# Substitutions in a minibinder against a bacterial DUF5615 domain-containing protein

Target, a bacterial DUF5615 domain-containing protein (possibly a single domain of it): MRLLIDMNLSPKWADFLEGAGYEATHWSKLGAPDATDPELMTFATSHGYVIITHDLFGAILAATQGMGPSVVQVRADDLDPAAIGPQIVAALHQAGQALTEGALVTVDPARSRITLLPINREISGNANAHTGELPASFNED

Starting minibinder, 93 residues: SEEELKRRLKQAMEDLREELSDVIIEFVEIKKKYPKKVELFAFITPKMFKMLGNLVKAKKAFEKGDYDKTIEYLKKANKNRKEILALFKEVRQ

The two are predicted to dock like this:
């Protein structure tokens, strides 16, 4: 399992997760710091990455489209690895097989809660066939 | 006071982000329980992205000090939230 750390999390996460035995790379070492969320998701899918992020775009994409990378969505006020790193490692250990197959995992350290939501291809395929692409309403300004 | 307004807007933005996180989880659960309601899921999907888009715009307006636009985008995000919740209720019928 290859981990991609989104720009909304510190590069220290890559070092922390490597120390815990995971292959982890921060986006700042792979691409432009101003890359859009769709660009990041496409890159992660194409290269077999699971994304770790505080942002909600990847979570919505996974939940609605059933495509794109597996996502570990971090719900915390303190995003420092020293504060929540053990909970993230626990989530990765618990959900590892599901993340490989396609999943949205939400980690809520304040509630001591890990939510594992497998991506359902049949339901997601119908939703994708209905819309065809990312909804135009998200790209509306 | 401007400092109190900033504090309230920061809290409102965080509250709505947490609401969107909860909405995402509920949507996955609803799709599993009611898999045949695909037409309603198609209406819910763009509203979730619109809610996120409005929250992003609210944050950008807040960072520029445009608190009137911050409030406007937060109102739009909350409207998206209410529309999604109403559609969740319709799915459960």
């Amino acid at each position: 399992m290859r981990l991609l750390i989104d720009m909304n999390l510190s590069p220290k996460w890559a070092d922390f997760l490597e120390g815990a035995g995971y292959e982890a790379t921060h986006w700042s070492k792979l691409g432009a710091p101003d890359a859009t969320d769709p660009e990041l998701m496409t890159f992660a899918t194409s290269h077999g990455y699971v994304i770790i992020t505080h942002d909600l775009f990847g979570a919505i994409l996974a939940a609605t489209q059933g495509m794109g990378p597996s996502v570990v969505q971090v719900r915390a006020d303190d995003l420092d690895p020293a504060a929540i790193g053990p909970q993230i490692v626990a989530a990765l250990h618990q959900a590892g097989q599901a993340l490989t197959e396609g999943a949205l995992v939400t980690v809520d350290p304040a509630r001591s809660r890990i939510t594992l939501l497998p991506i359902n291809r049949e339901i997601s395929g119908n939703a994708n066939a209905h819309t065809g692409e990312l909804p135009a309403s998200f790209n509306e300004d | 006071s401007e400092e109190e307004l900033k504090r309230r807007l920061k809290q409102a933005m965080e509250d709505l982000r947490e609401e969107l996180s909860d909405v995402i989880i509920e949507f996955v659960e609803i799709k599993k329980k009611y898999p045949k309601k695909v037409e309603l899921f198609a209406f819910i999907t763009p509203k979730m992205f619109k809610m996120l888009g409005n929250l992003v715009k609210a944050k950008k307006a807040f960072e520029k000090g445009d608190y009137d636009k911050t409030i406007e985008y937060l109102k739009k995000a909350n409207k998206n939230r209410k529309e999604i919740l109403a559609l969740f209720k319709e799915v459960r019928q």

All structures and binding outcomes described here are computed predictions, not measurements.

## Trial 1

When Ser21→Lys + Ala42→Gly is put into the starting binder, predicted affinity falls sharply. Ser21, on binder helix 1, lies against target Arg75, while Ala42, on helix 2, makes no stable target contact. The variant cannot be placed reliably on the target. Lysine may repel Arg75 and glycine may loosen the helix, but their effects are not separated. The starting design remains the parent, the best design so far on which each trial builds.

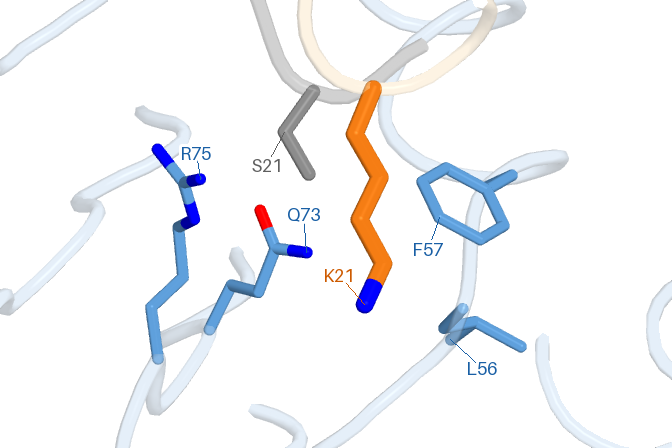
Ser21→Lys with target Leu56, Phe57, Gln73 and Arg75, showing the old side chain in gray, the new one in orange and target residues in blue. Each close-up shows one of several predicted models, with close polar atoms joined by dashes; the text follows the consensus of the predictions, so the two can differ.

## Trial 2

Glu18→Asn is evaluated for its effect on binding, and the prediction is favorable. On helix 1, Glu18 only grazes target Arg75, whereas Asn18 rests against it, and binder Ser21 gains a hydrogen bond to the same arginine. Binder Met48 and Lys57 lose packing against target Thr64 and Asp141, respectively. A short, neutral amide appears to fit beside Arg75 better than a longer acid that forms no salt bridge. This variant becomes the parent.

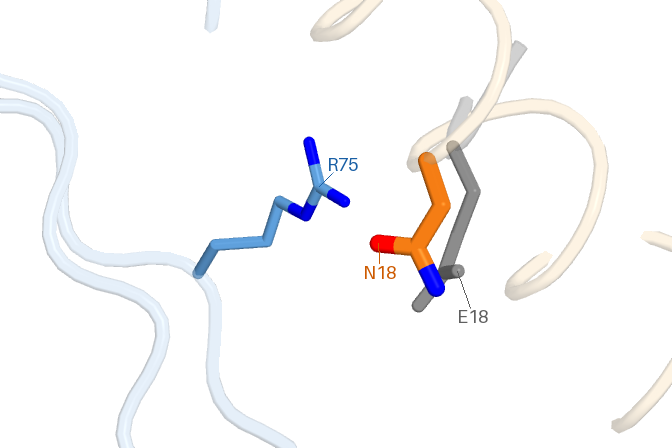
Glu18→Asn with target Arg75.

## Trial 3

For Arg17→Asp + Asn18→Tyr, predicted affinity is down. Binder Arg17, on helix 1, hydrogen-bonds to the backbone of target His54; the shorter Asp17 loses that bond and only brushes target Leu56. Tyr18 keeps contact with target Arg75 and also reaches Arg111. The lost bond may outweigh this added packing, or the ring itself may fit poorly. The parent is retained.

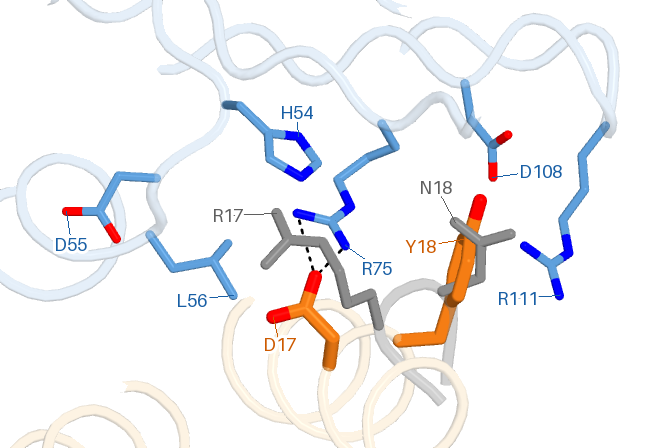
Arg17→Asp + Asn18→Tyr with target His54, Asp55, Leu56, Arg75, Asp108 and Arg111.

## Trial 4

Glu29→Arg + Lys32→Asn is expected to strengthen the complex greatly. Both positions lie on helix 1. Arg29 settles against target Leu117, which Glu29 scarcely reaches, and Asn32 hydrogen-bonds to the backbone of target Pro118, whereas Lys32 has no lasting contact. Binder Phe49 also gains contact with target Leu61. The aliphatic stem of arginine and the amide of asparagine plausibly secure this end of the helix to the target strand, although neither is tested alone. Both are carried forward.

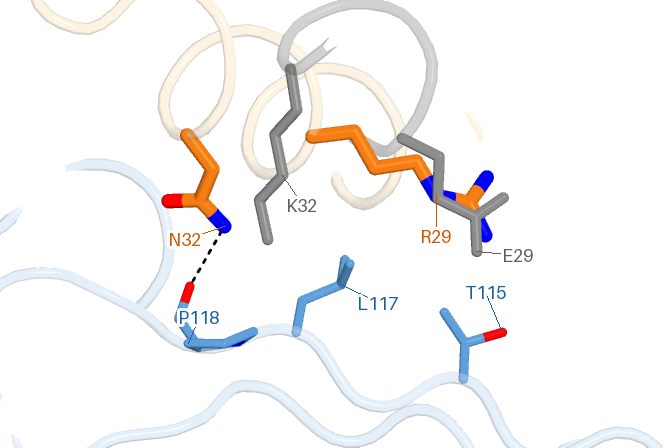
Glu29→Arg + Lys32→Asn with target Thr115, Leu117 and Pro118.

## Trial 5

After Asp22→Ile + Leu52→Phe, the binder is predicted to show a large loss in affinity. In the parent, Asp22 on helix 1 forms a salt bridge with target Arg75, and Leu52 on helix 2 contacts target Leu56, Phe57, Ile60 and Glu140. No dependable binding mode emerges for the variant. Isoleucine cannot form the salt bridge, which could explain the loss without implying that a ring at position 52 is harmful. Neither substitution is kept.

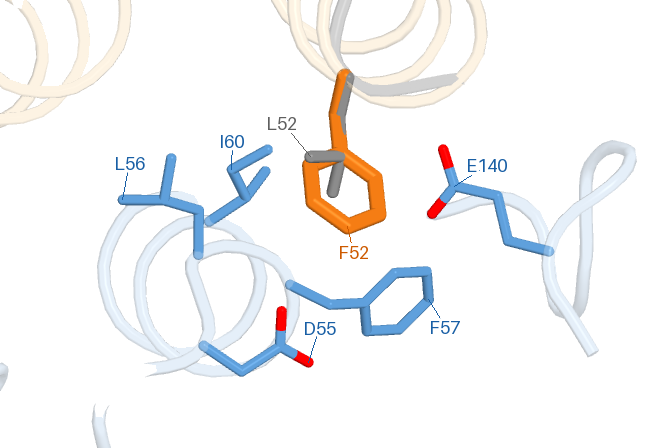
Leu52→Phe, with the variant laid onto the parent's pose, beside target Asp55, Leu56, Phe57, Ile60 and Glu140.

## Trial 6

With Arg17→Leu + Asn18→His in the binder, modelled affinity drops steeply. Arg17 bonds to the target His54 backbone and leans on target Leu56. The leucine side chain cannot donate a hydrogen bond and hardly meets Leu56. Asn18 touches target Arg75 only lightly in this parent, and His18 makes similarly marginal contacts with target Arg75, Asp108 and Arg111. The pair seems to give up an anchor without supplying another, and the parent stands.

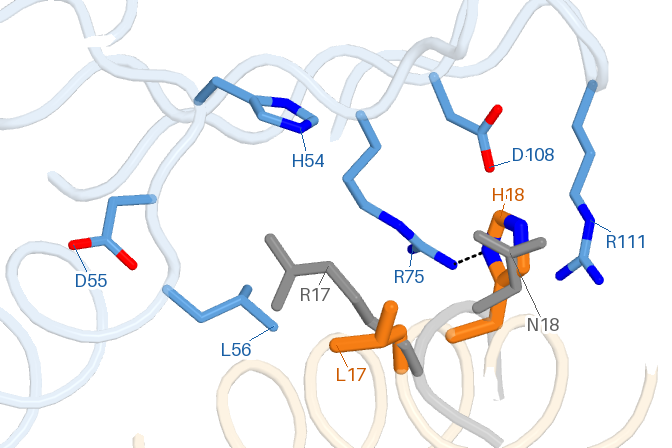
Arg17→Leu + Asn18→His with target His54, Asp55, Leu56, Arg75, Asp108 and Arg111.

## Trial 7

The computed effect of Ile25→Gly + Lys50→Tyr on binding is strongly unfavorable. Ile25, on helix 1, covers target strand residues Thr106, Thr115 and Leu117, while glycine retains only a trace of contact with Leu117. Neither lysine nor tyrosine at position 50, on helix 2, engages the target consistently. Lost hydrophobic packing at position 25, perhaps with a less stable helix, is the likelier cause. The parent is unchanged.

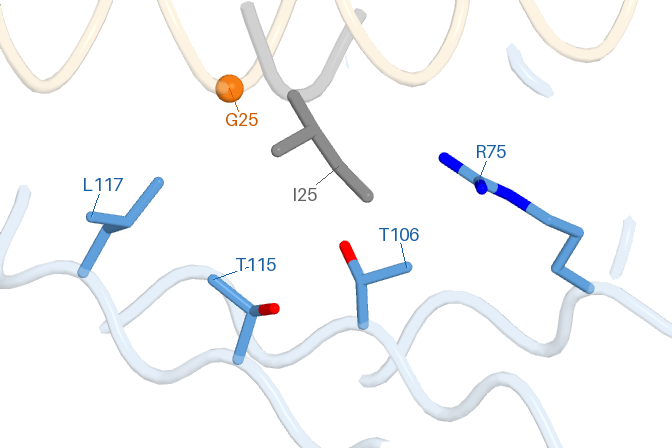
Ile25→Gly with target Arg75, Thr106, Thr115 and Leu117.

## Trial 8

For Asp22→Lys + Asn32→Glu, predicted affinity is sharply down. The parent pairs Asp22 with target Arg75 and Asn32 with the target Pro118 backbone, while the variant's placement is uncertain. Lysine would bring a like charge toward Arg75, and glutamate cannot donate a hydrogen bond to a backbone carbonyl. Either could account for the result, and both are discarded.

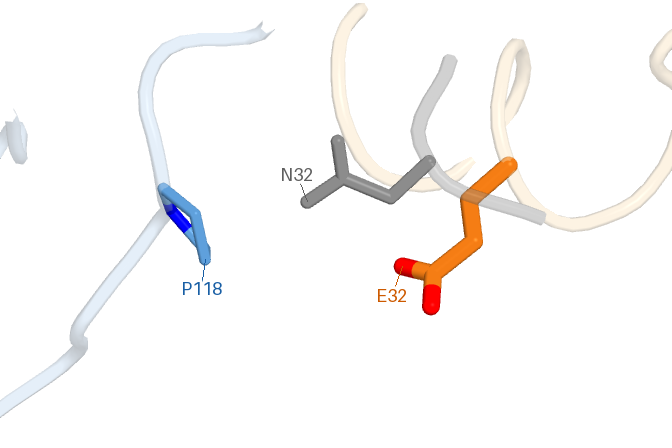
Asn32→Glu with target Pro118.

## Trial 9

Asp22→Gln + Lys31→Tyr is expected to weaken the complex severely. Glutamine lacks the charge with which binder Asp22 bridges to target Arg75. Tyrosine replaces a flexible helix 1 lysine that hydrogen-bonds to the backbone of target Ala63. Both polar links may be lost, but the modelled complex is too uncertain to show the new contacts. The parent is kept.

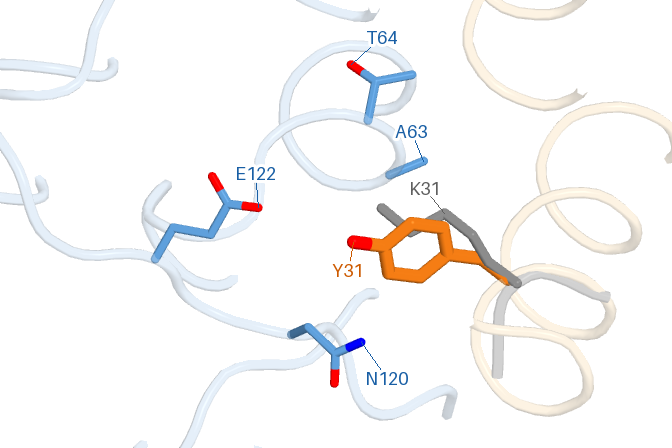
Lys31→Tyr, with the variant laid onto the parent's pose, beside target Ala63, Thr64, Asn120 and Glu122.

## Trial 10

After Val28→Glu + Lys50→Arg, the binder shows a large computed loss in affinity relative to the parent. Val28, on helix 1, nestles among target Ala63, Leu117 and Ile119, whereas Lys50 has no regular partner on the target. The variant adopts no well-defined bound arrangement. The cost of placing a carboxylate in this nonpolar patch is the most plausible explanation, and the pair is dropped.

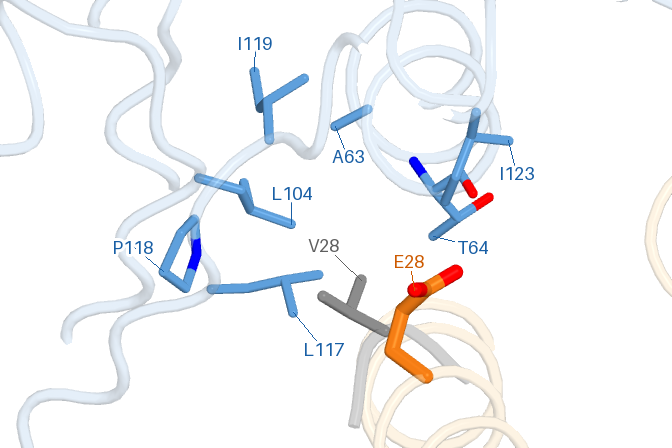
Val28→Glu with target Ala63, Thr64, Leu104, Leu117, Pro118, Ile119 and Ile123.

## Trial 11

When Asp22→Thr + Thr45→Ile is introduced, predicted affinity falls far below that of the parent. Thr22 makes a hydrogen bond to target Arg75 in place of the salt bridge, and Ile45, on helix 2, contacts target Thr64 as threonine does. The binder also shifts, separating its Val28 from target Ile119 and breaking the bond from its Asn32 to target Pro118. Weaker anchoring at position 22 or added bulk at position 45 could drive the shift. Neither change is retained.

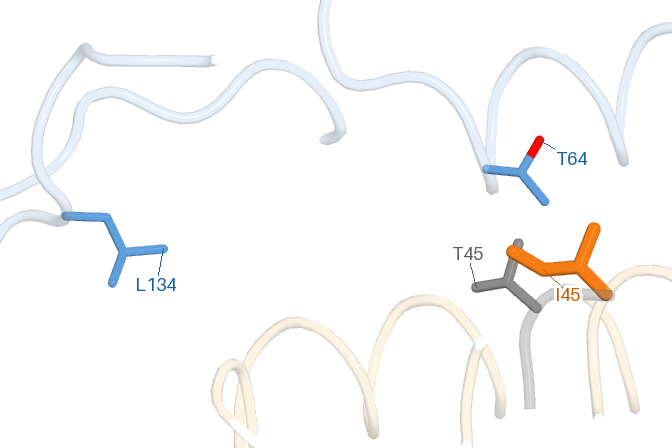
Thr45→Ile with target Thr64 and Leu134.

## Trial 12

Ile25→Val + Leu52→Ala is assessed for binding, and the prediction is strongly unfavorable. Val25 keeps contact with target Thr115 and Leu117 but no longer reaches Thr106. Ala52 only skims target Ile60, giving up leucine's contacts with target Leu56, Phe57 and Glu140. Binder Arg17 gains a hydrogen bond to target His54, apparently too little to offset the shortening of two nonpolar side chains. The parent stays in place.

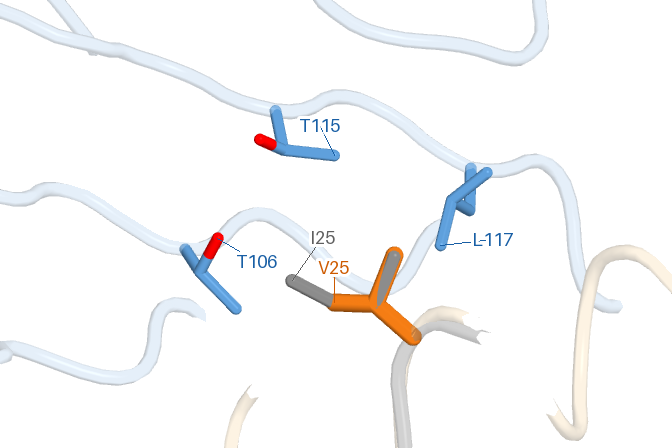
Ile25→Val, with the parent laid onto the variant's pose, beside target Thr106, Thr115 and Leu117.

## Trial 13

For Ile30→Leu + Leu52→Tyr, predicted affinity is up. Position 30, on helix 1, makes no persistent target contact with either side chain. Tyr52 preserves leucine's packing against target Leu56, Phe57 and Ile60, and exchanges contact with target Glu140 for packing and a hydrogen bond with target Asp55. Binder Arg17 gains a bond to target His54, while binder Val28 loses target Ile119. Tyrosine, which offers both a nonpolar ring and a hydroxyl, is the probable contributor, although it is not isolated. Both substitutions enter the parent.

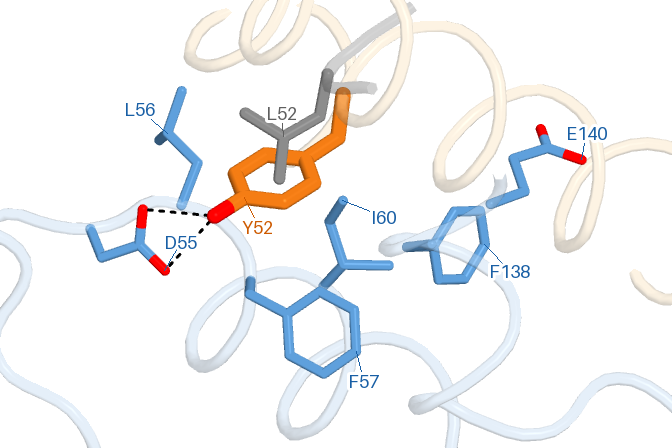
Leu52→Tyr with target Asp55, Leu56, Phe57, Ile60, Phe138 and Glu140.

## Trial 14

Lys50→Leu + Tyr52→Thr is expected to leave the complex much weaker. Binder position 50 again has no sustained target contact before or after. Thr52 loses tyrosine's hydrogen bond to target Asp55 and makes only glancing contact with target Phe57 and Ile60. A hydroxyl alone seems insufficient without the reach and surface of the ring. The parent keeps Lys50 and Tyr52.

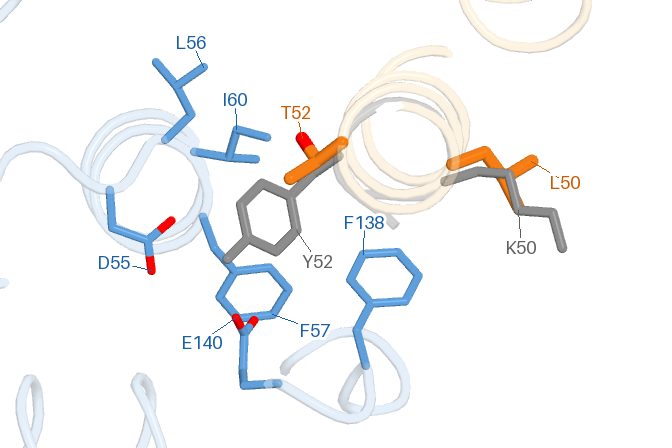
Lys50→Leu + Tyr52→Thr with target Asp55, Leu56, Phe57, Ile60, Phe138 and Glu140.

## Trial 15

After Arg17→Glu + Tyr73→Leu, the binder is predicted to have about the same affinity as the parent. Glu17 gives up arginine's contacts with target His54 and Leu56 and forms a salt bridge with target Arg75. Binder Ser21 and Asp22 lose their bonds to Arg75, and Asp22 pairs with target Arg111 and Arg113 instead. Binder position 73, on helix 3, has no stable target contact in either form. The new charge pairs appear to balance the losses, and the parent is not replaced.

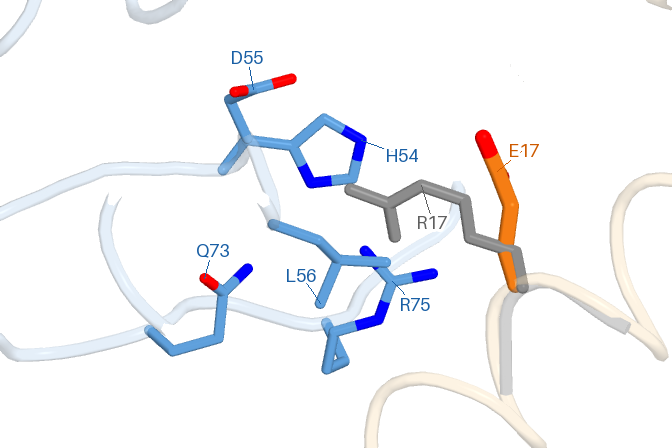
Arg17→Glu with target His54, Asp55, Leu56, Gln73 and Arg75.

## Trial 16

With Ile24→Val + Phe49→Ile in the binder, modelled affinity falls sharply. On helix 1, Val24 still meets target Ala59 and Ile60 but loses Leu56. On helix 2, Phe49 spans target Phe57, Ile60 and Leu61, whereas Ile49 reaches only Phe57. Binder Leu20 gains contact with target Ile60, but binder Met48 loses it, and binder Ile25 loses target Thr115. The smaller side chains probably underfill the hydrophobic center of the interface. Neither is carried forward.

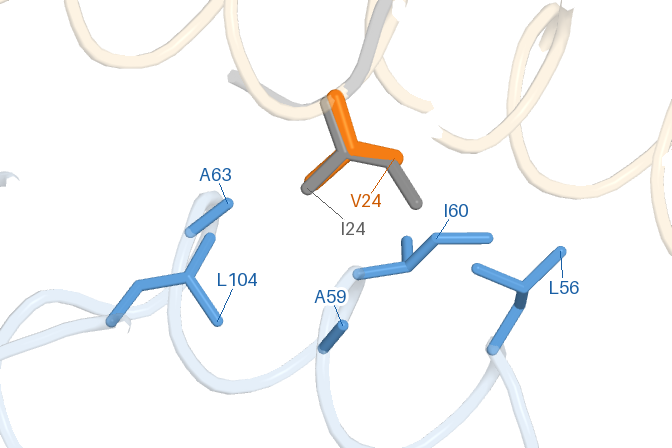
Ile24→Val with target Leu56, Ala59, Ile60, Ala63 and Leu104.

## Final design and target preferences

The best design overall is that of trial 13, carrying Glu18→Asn + Glu29→Arg + Ile30→Leu + Lys32→Asn + Leu52→Tyr. It is predicted to bind far better than the starting design, and its interface is modelled with confidence.

Final sequence: SEEELKRRLKQAMEDLRNELSDVIIEFVRLKNKYPKKVELFAFITPKMFKMYGNLVKAKKAFEKGDYDKTIEYLKKANKNRKEILALFKEVRQ

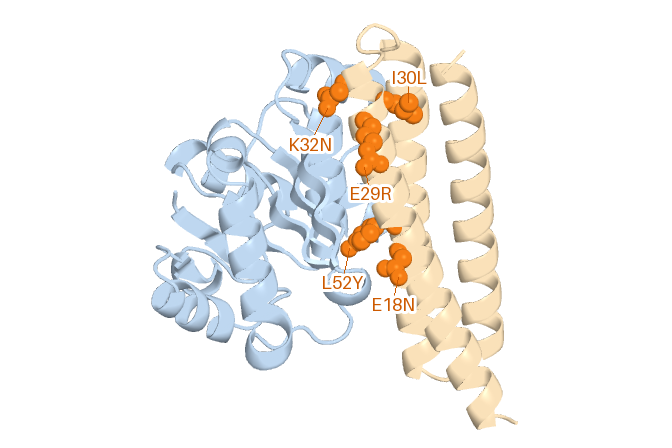
The whole final complex, with the target in pale blue, the binder in pale orange and side chains that differ from the start as orange spheres.

The predictions favor a well-filled hydrophobic center. Binder Ile24 and Phe49 cover the target helix from Leu56 to Leu61, while binder Ile25 and Val28 meet the surface around target Leu117. At binder position 52, they favor a tyrosine that packs against that helix and bonds to target Asp55.

Around this center, the favored design places Asn18, Ser21 and an acidic Asp22 against target Arg75, and rests Arg29 on target Leu117. Its Arg17, Lys31 and Asn32 donate hydrogen bonds to the target backbone at His54, Ala63 and Pro118, respectively, although glutamate appears tolerated at position 17 when the salt bridges rearrange.

The predictions disfavor smaller side chains at binder positions 24, 25, 49 and 52, an acid at 28, lysine at 21 and removal of the acid at 22. Only Glu18→Asn is tested alone, so the other preferences are inferred from paired substitutions and their modelled contacts.